Client: My target is a GAF domain-containing protein from Gammaproteobacteria: MSHLLLAQWRSMTADESDLLVKSSQLSAFIMQTIEDISWAGFYWKRQGQLVVGAYQGPVACTRIALDKGVCGNCFTTGKVQIVDDVHSFAGHIACDINSASEVVYPLFYDDRCIGVFDIDSYKLARFDETIVKEIELICKDFMLTTDFTLINHW

The starting minibinder, of 66 residues, is: MIKNYKDIDEETLEKVIERMSSEEYQKLMAYFIEARKRSKGLTAKEILAKVVLKYFPDELEEVLSQ

Predicted complex (target, then binder):
């Protein structure tokens, strides 16, 4: 069973543990290696909000309430959110008016959700089961191999 | 010897990439980005295979000879 995207991620980030570096690289990696992605980036829980971190793509919402939009739903439920049509999602926050589908991953550190990784596409239903699982493996590797000791100083 | 990128399966690509240093992978990625611009209609896997065949043939052969 092949995990080609994971192998690429592992090779690119071998021996790297810095959060700023790896979150920047993950956002760029998703944009460059997966077709039809319009935005990829992080929102971290800070001061009671989801605050944008490293990302690739158009200018985005900088702050999202913890319980609003697809990202807020991901954060509060702690479960991957797969939205085939954002216009059918109750309470969707349209940071990019052209966004059509979205997947959001919860990021767990010490059994607590500390943020989310958000990916958008201009194509409806872009995130099928196969690609969602491949990206999930990469997110898990990212969380296991990145140093979060300085996140409290953000 | 493989002469067509379509004959390179995912398992072979994975093995080639796993053996790369991060410096070698950075070169691969630069080639991939350029190849994607010219590769309308190809999947990411197909583009990756095309780049590996063209620019890393010795590394590919080493994996295939195992």

Where do they meet?

Consultant: The binder's first helix lies against target Ser2, His3, Leu4, Ala7, Gln8 and Ser11. Its second covers target Gln8, Ser11, Met12, Gln32 and Thr33, and its third reaches target Leu4. All structures and outcomes here are computed predictions, untested by experiment.

Client: The first round puts aspartate in place of binder Glu18 and methionine in place of Phe32. The glutamate grazes target Ala7 and Ser11, the phenylalanine target Gln32 and Thr33. Is the effect on affinity enhancing, neutral or detrimental?

Consultant: Strongly detrimental, as predicted, with no reliable placement of the binder. Neither swap can be blamed separately. The starting design remains the parent sequence, on which new swaps are made.

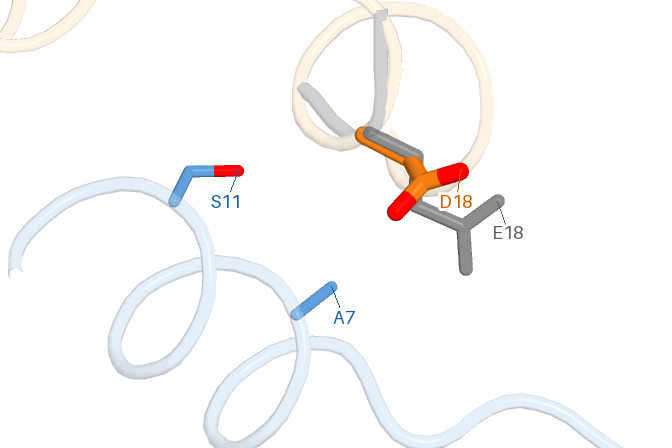
Aspartate (orange) in place of Glu18 (gray), overlaid on the earlier pose, with target Ala7 and Ser11 (blue). Each close-up shows one of several predicted models, with close polar atoms joined by dashes; a bond that most other predictions lack is treated as absent in the text.

Client: Does histidine in place of Asn4, a binder loop residue without lasting target contact, favour binding or disfavour it?

Consultant: Neither, the prediction suggests. Histidine finds no lasting contact either, and the parent sequence stands.

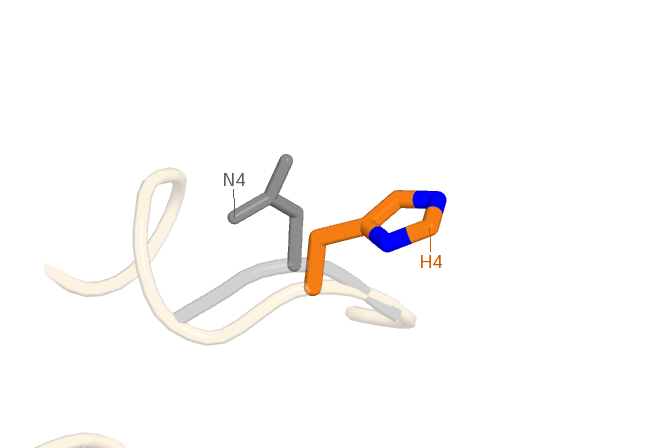
Histidine in place of Asn4, with no target residue near enough to draw.

Client: How does alanine in place of binder Phe32, which skims target Gln32 and Thr33, affect the bound state?

Consultant: The modelled bound state is destabilised, so Phe32 stays. The pose becomes uncertain; perhaps the ring supports the binder's own fold.

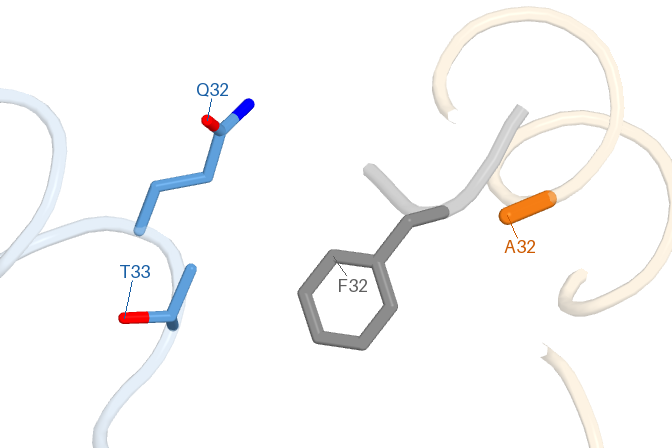
Alanine in place of Phe32, beside target Gln32 and Thr33.

Client: Binder Leu13 rests against target Leu4, and Ile33 against target Gln32. How would you classify asparagine in place of Leu13 with valine in place of Ile33?

Consultant: Highly detrimental to predicted affinity, so both are dropped. No dependable pose emerges. Each swap removes nonpolar surface, and either could be responsible.

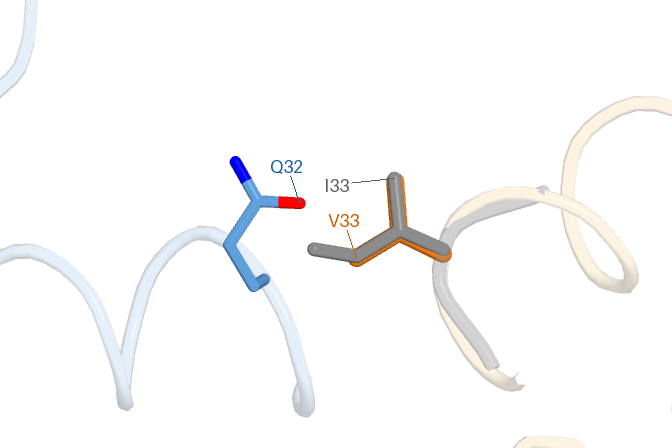
Valine in place of Ile33, overlaid on the earlier pose, with target Gln32.

Client: Tyr25, in the binder's second helix, hydrogen-bonds to target Gln8 and lies against Gln8, Ser11 and Met12. Does methionine in place of Tyr25 favour binding?

Consultant: It is predicted to, and it joins the parent sequence. Methionine loses the hydrogen bond but keeps all three neighbours. Binder Ser22 gains a hydrogen bond to target Asp15, Met29 reaches target Phe29, and Leu48 meets target Gln8. A slimmer, flexible side chain may let the helices settle closer.

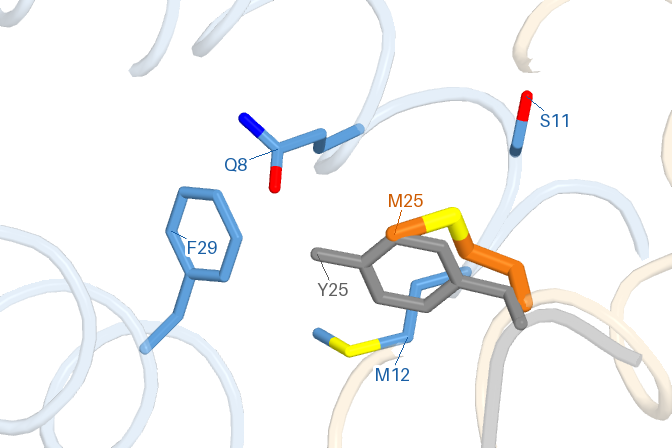
Methionine in place of Tyr25, among target Gln8, Ser11, Met12 and Phe29.

Client: Leu48, in the binder's third helix, now touches target Leu4 and Gln8. What does glutamine in place of Leu48 do to the bound state?

Consultant: It greatly destabilises the modelled complex and is not kept. Without a trustworthy pose, I can only suggest that this parent sequence depends on leucine's nonpolar packing.

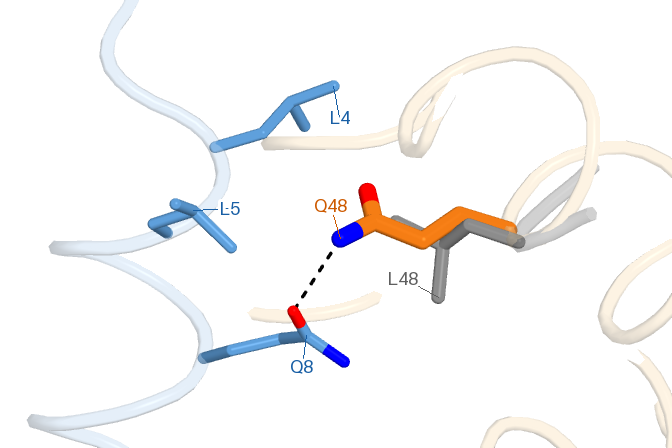
Glutamine in place of Leu48, near target Leu4, Leu5 and Gln8.

Client: Suppose glutamine in place of Leu48 comes with phenylalanine in place of binder Leu28, which has no regular target contact. Enhancing, neutral or detrimental?

Consultant: Neutral for predicted affinity, so neither is adopted. Phe28 presses against target Gln8, and Gln48 hydrogen-bonds to it. Binder Met29 adds contacts with target Gln8 and Met12, while Ser22 loses its bond. Judging by the previous round, phenylalanine offsets glutamine's cost, possibly by supplying replacement packing.

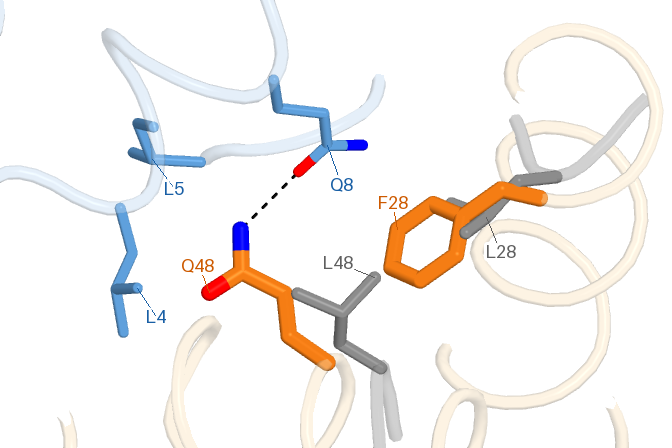
Glutamine in place of Leu48 and phenylalanine in place of Leu28, with target Leu4, Leu5 and Gln8.

Client: Ile17, in the binder's first helix, contacts target Ala7 and Gln8, and its backbone hydrogen-bonds to target Ser11. Does valine in place of Ile17 favour binding or disfavour it?

Consultant: Favours it, by prediction, and Val17 is carried forward. It makes the same contacts, while binder Glu14 regains packing against target His3. The smaller branch may fit more comfortably, though the contacts explain little.

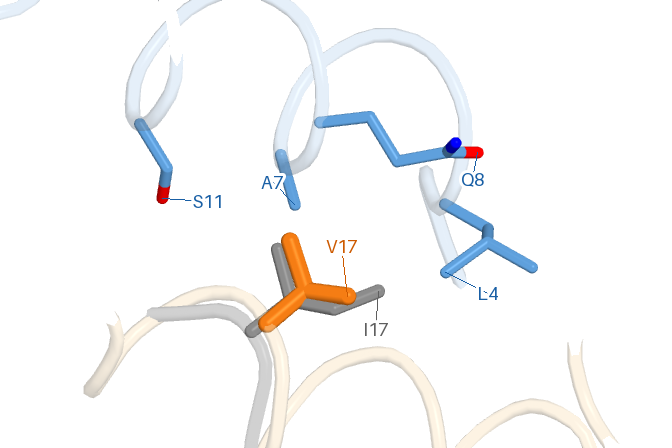
Valine in place of Ile17, with target Leu4, Ala7, Gln8 and Ser11.

Client: Next come isoleucine in place of Leu13, leucine in place of Glu18 and arginine in place of Ser22. The originals respectively touch target Leu4, brush target Ala7 and Ser11, and bond to target Asp15. How does the bound state fare?

Consultant: It is predicted to be severely destabilised, and the parent sequence stands. No clear pose results. Isoleucine suits helices less well than leucine, and arginine is far bulkier than serine, but the effects cannot be separated.

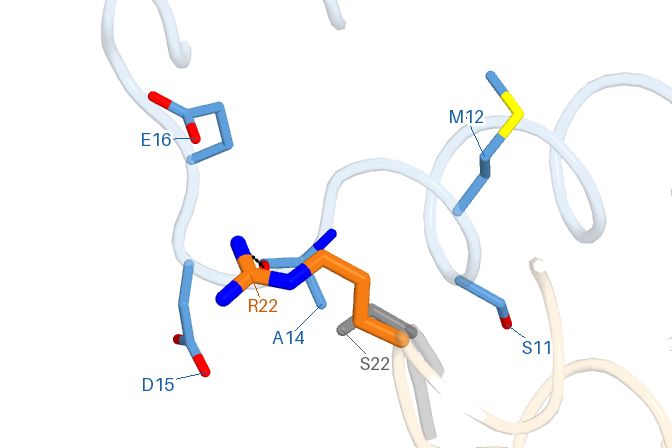
Arginine in place of Ser22, near target Ser11, Met12, Ala14, Asp15 and Glu16.

Client: Binder Glu10 hydrogen-bonds to target Ser2, touches target Leu4 and sits near the like-charged target Glu134. Binder Ala44 bonds through its backbone to target Glu35. How would you classify aspartate in place of Glu10 with proline in place of Ala44?

Consultant: Very detrimental to computed affinity, so both are discarded. Asp10 scarcely reaches target Ser2, and Pro44 touches target Glu35 without the bond. Aspartate's shorter reach and proline's missing amide hydrogen are both plausible causes.

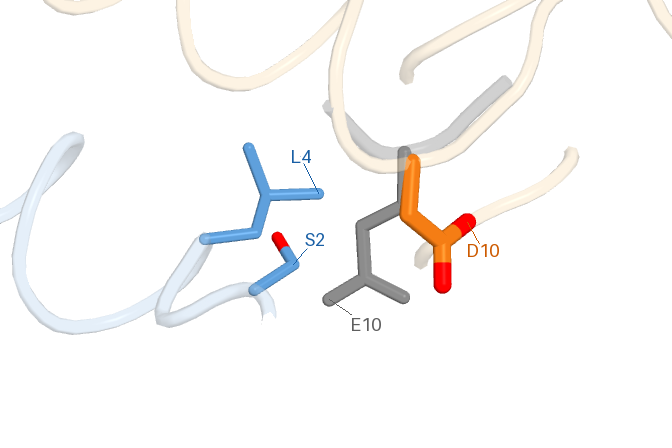
Aspartate in place of Glu10, with target Ser2 and Leu4.

Client: With Val17 present, binder Leu48 touches only target Leu4. Does glutamine in place of Leu48 favour or disfavour binding here?

Consultant: Neither, in the prediction, so leucine stays. Glutamine hydrogen-bonds to target Gln8, perhaps balancing the lost packing. The same swap is costly alongside Ile17, so its effect appears to depend on its surroundings.

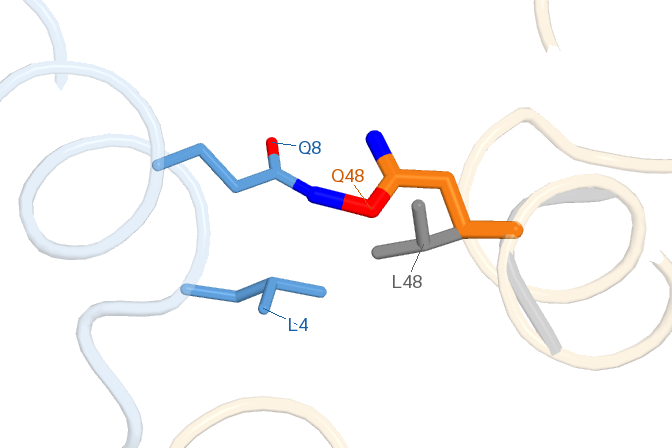
Glutamine in place of Leu48, with target Leu4 and Gln8.

Client: Now combine glutamine in place of Leu48, asparagine in place of Ala44 and glutamate in place of Lys54, all in the binder's third helix. Leu48 meets target Leu4, Ala44 bonds to target Glu35, and Lys54 has no consistent target partner. What happens to the bound state?

Consultant: It is predicted to be stabilised, and all three enter the parent sequence. Asn44 hydrogen-bonds to the backbone of target Thr33 and touches target Glu35, Gln48 bonds to target Gln8, and Glu54 stays unengaged. The amides may anchor this helix, but no single swap can take the credit.

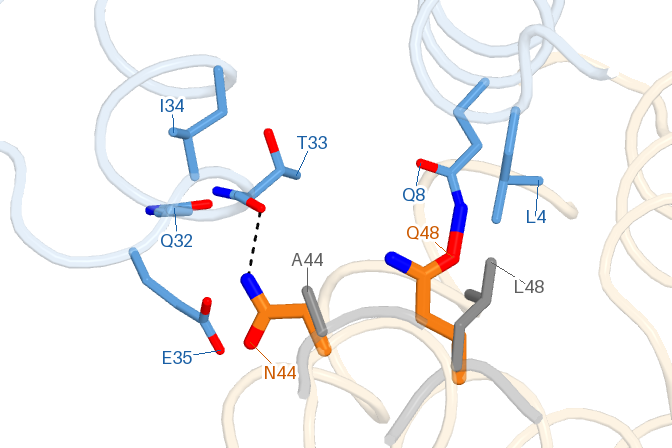
Asparagine in place of Ala44 and glutamine in place of Leu48, with target Leu4, Gln8, Thr33 and Glu35.

Client: Take isoleucine in place of Leu13, valine in place of Glu18 and asparagine in place of Met29. Leu13 contacts target Leu4, Glu18 grazes target Ala7 and Ser11, and Met29 lies against target Phe29 and Thr33. Enhancing, neutral or detrimental?

Consultant: Sharply detrimental to expected affinity, and none is kept. The binder's position is unresolved. A short polar asparagine may suit target Phe29 poorly, though the two beta-branched residues could also unsettle the first helix.

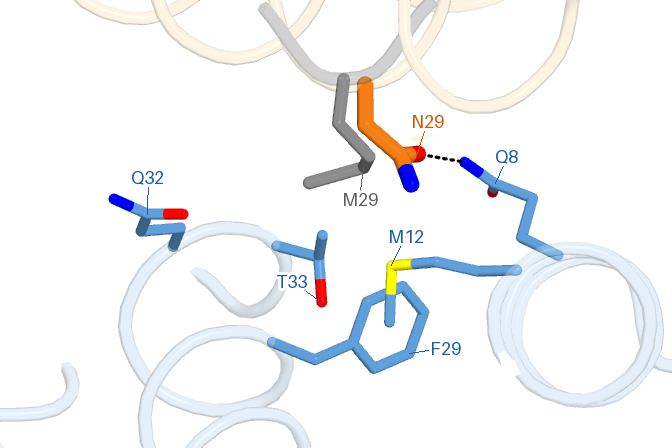
Asparagine in place of Met29, with target Met12, Phe29, Gln32 and Thr33.

Client: Starting from those same contacts, does lysine in place of Glu18 with tryptophan in place of Met29 favour binding?

Consultant: The pair favours predicted binding, and both are retained. Lys18 leans on target Ala7. Trp29 spans target Met12, Phe29, Gln32 and Thr33, hydrogen-bonding to Gln32. Binder Gln26 gains a bond to the backbone of target Met12, while Asn44 loses contact with target Glu35. The broad ring probably covers this partly nonpolar patch better, though lysine may contribute.

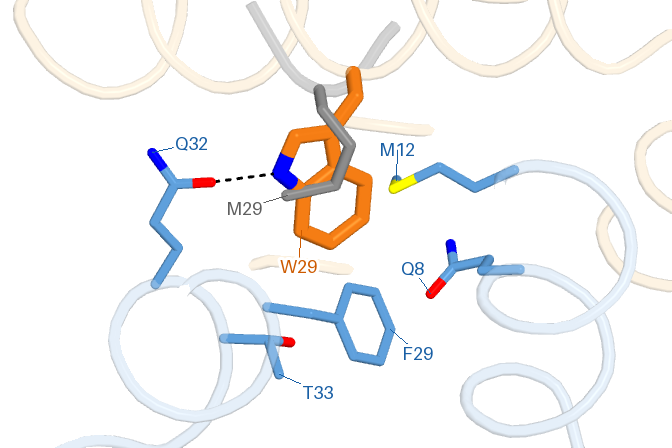
Tryptophan in place of Met29, with target Met12, Phe29, Gln32 and Thr33.

Client: Binder Gln48 hydrogen-bonds to target Gln8. How would you characterise the bound state with threonine in place of Gln48?

Consultant: Destabilised, as modelled, so glutamine stays. Threonine keeps that bond, but binder Asn44 switches from target Thr33 to target Gln8. Glu14 loses its bond to target Ser2, and Gln26 its bond to target Met12. The shorter side chain may draw the binder out of alignment.

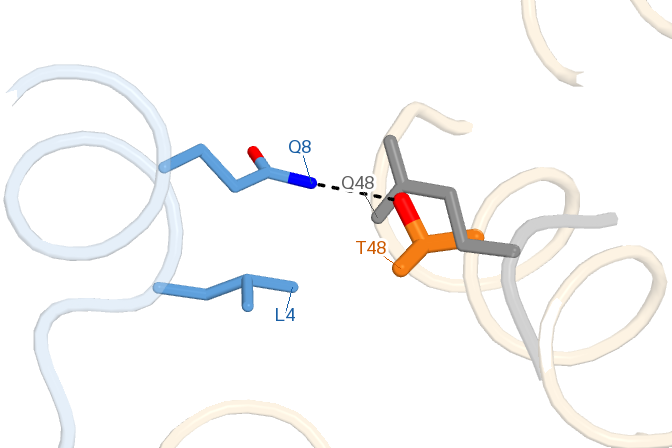
Threonine in place of Gln48, with target Leu4 and Gln8.

Client: Binder Glu10 still bonds to target Ser2 and touches target Leu4. How would you classify glutamine in place of Glu10?

Consultant: Strongly detrimental to predicted affinity, so glutamate stays. There is no convincing pose to inspect. Since the two are similar in size, the negative charge probably matters.

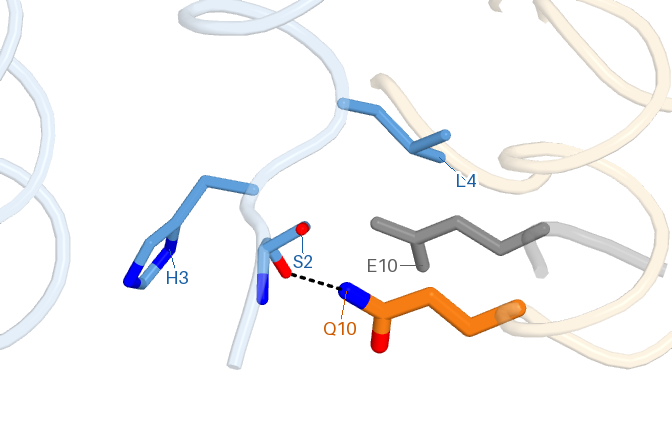
Glutamine in place of Glu10, with target Ser2, His3 and Leu4.

Client: Which design is best overall?

Consultant: The one carrying Val17, Lys18, Met25, Trp29, Asn44, Gln48 and Glu54. It is predicted to be far better than the start, with a confidently modelled interface: MIKNYKDIDEETLEKVVKRMSSEEMQKLWAYFIEARKRSKGLTNKEIQAKVVLEYFPDELEEVLSQ

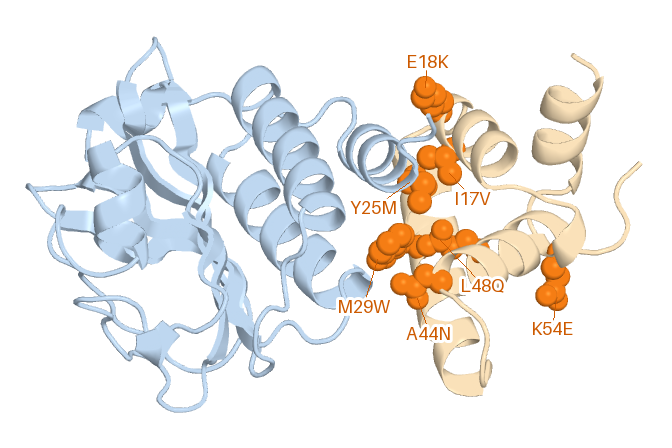
The final complex, with the target pale blue, the binder pale orange and the changed side chains as orange spheres.

Client: What does this target want from a binder?

Consultant: On the first helix, the predictions favour Glu10 and Glu14 bonding to target Ser2, Leu13 against target Leu4, and a compact Val17 beside target Ala7 and Gln8. On the second, they favour flexible Met25 over target Gln8, Ser11 and Met12, and broad, aromatic Trp29, in company with Lys18, across target Met12, Phe29, Gln32 and Thr33. On the third, they favour the amides Asn44 and Gln48, bonding to target Thr33 and Gln8, as a set with Glu54.

They disfavour neutralising binder Glu10, trimming Phe32 to alanine or shortening Gln48 to threonine. Replacing Leu13 or shortening Glu10 also looks risky, though that evidence comes only from combined swaps.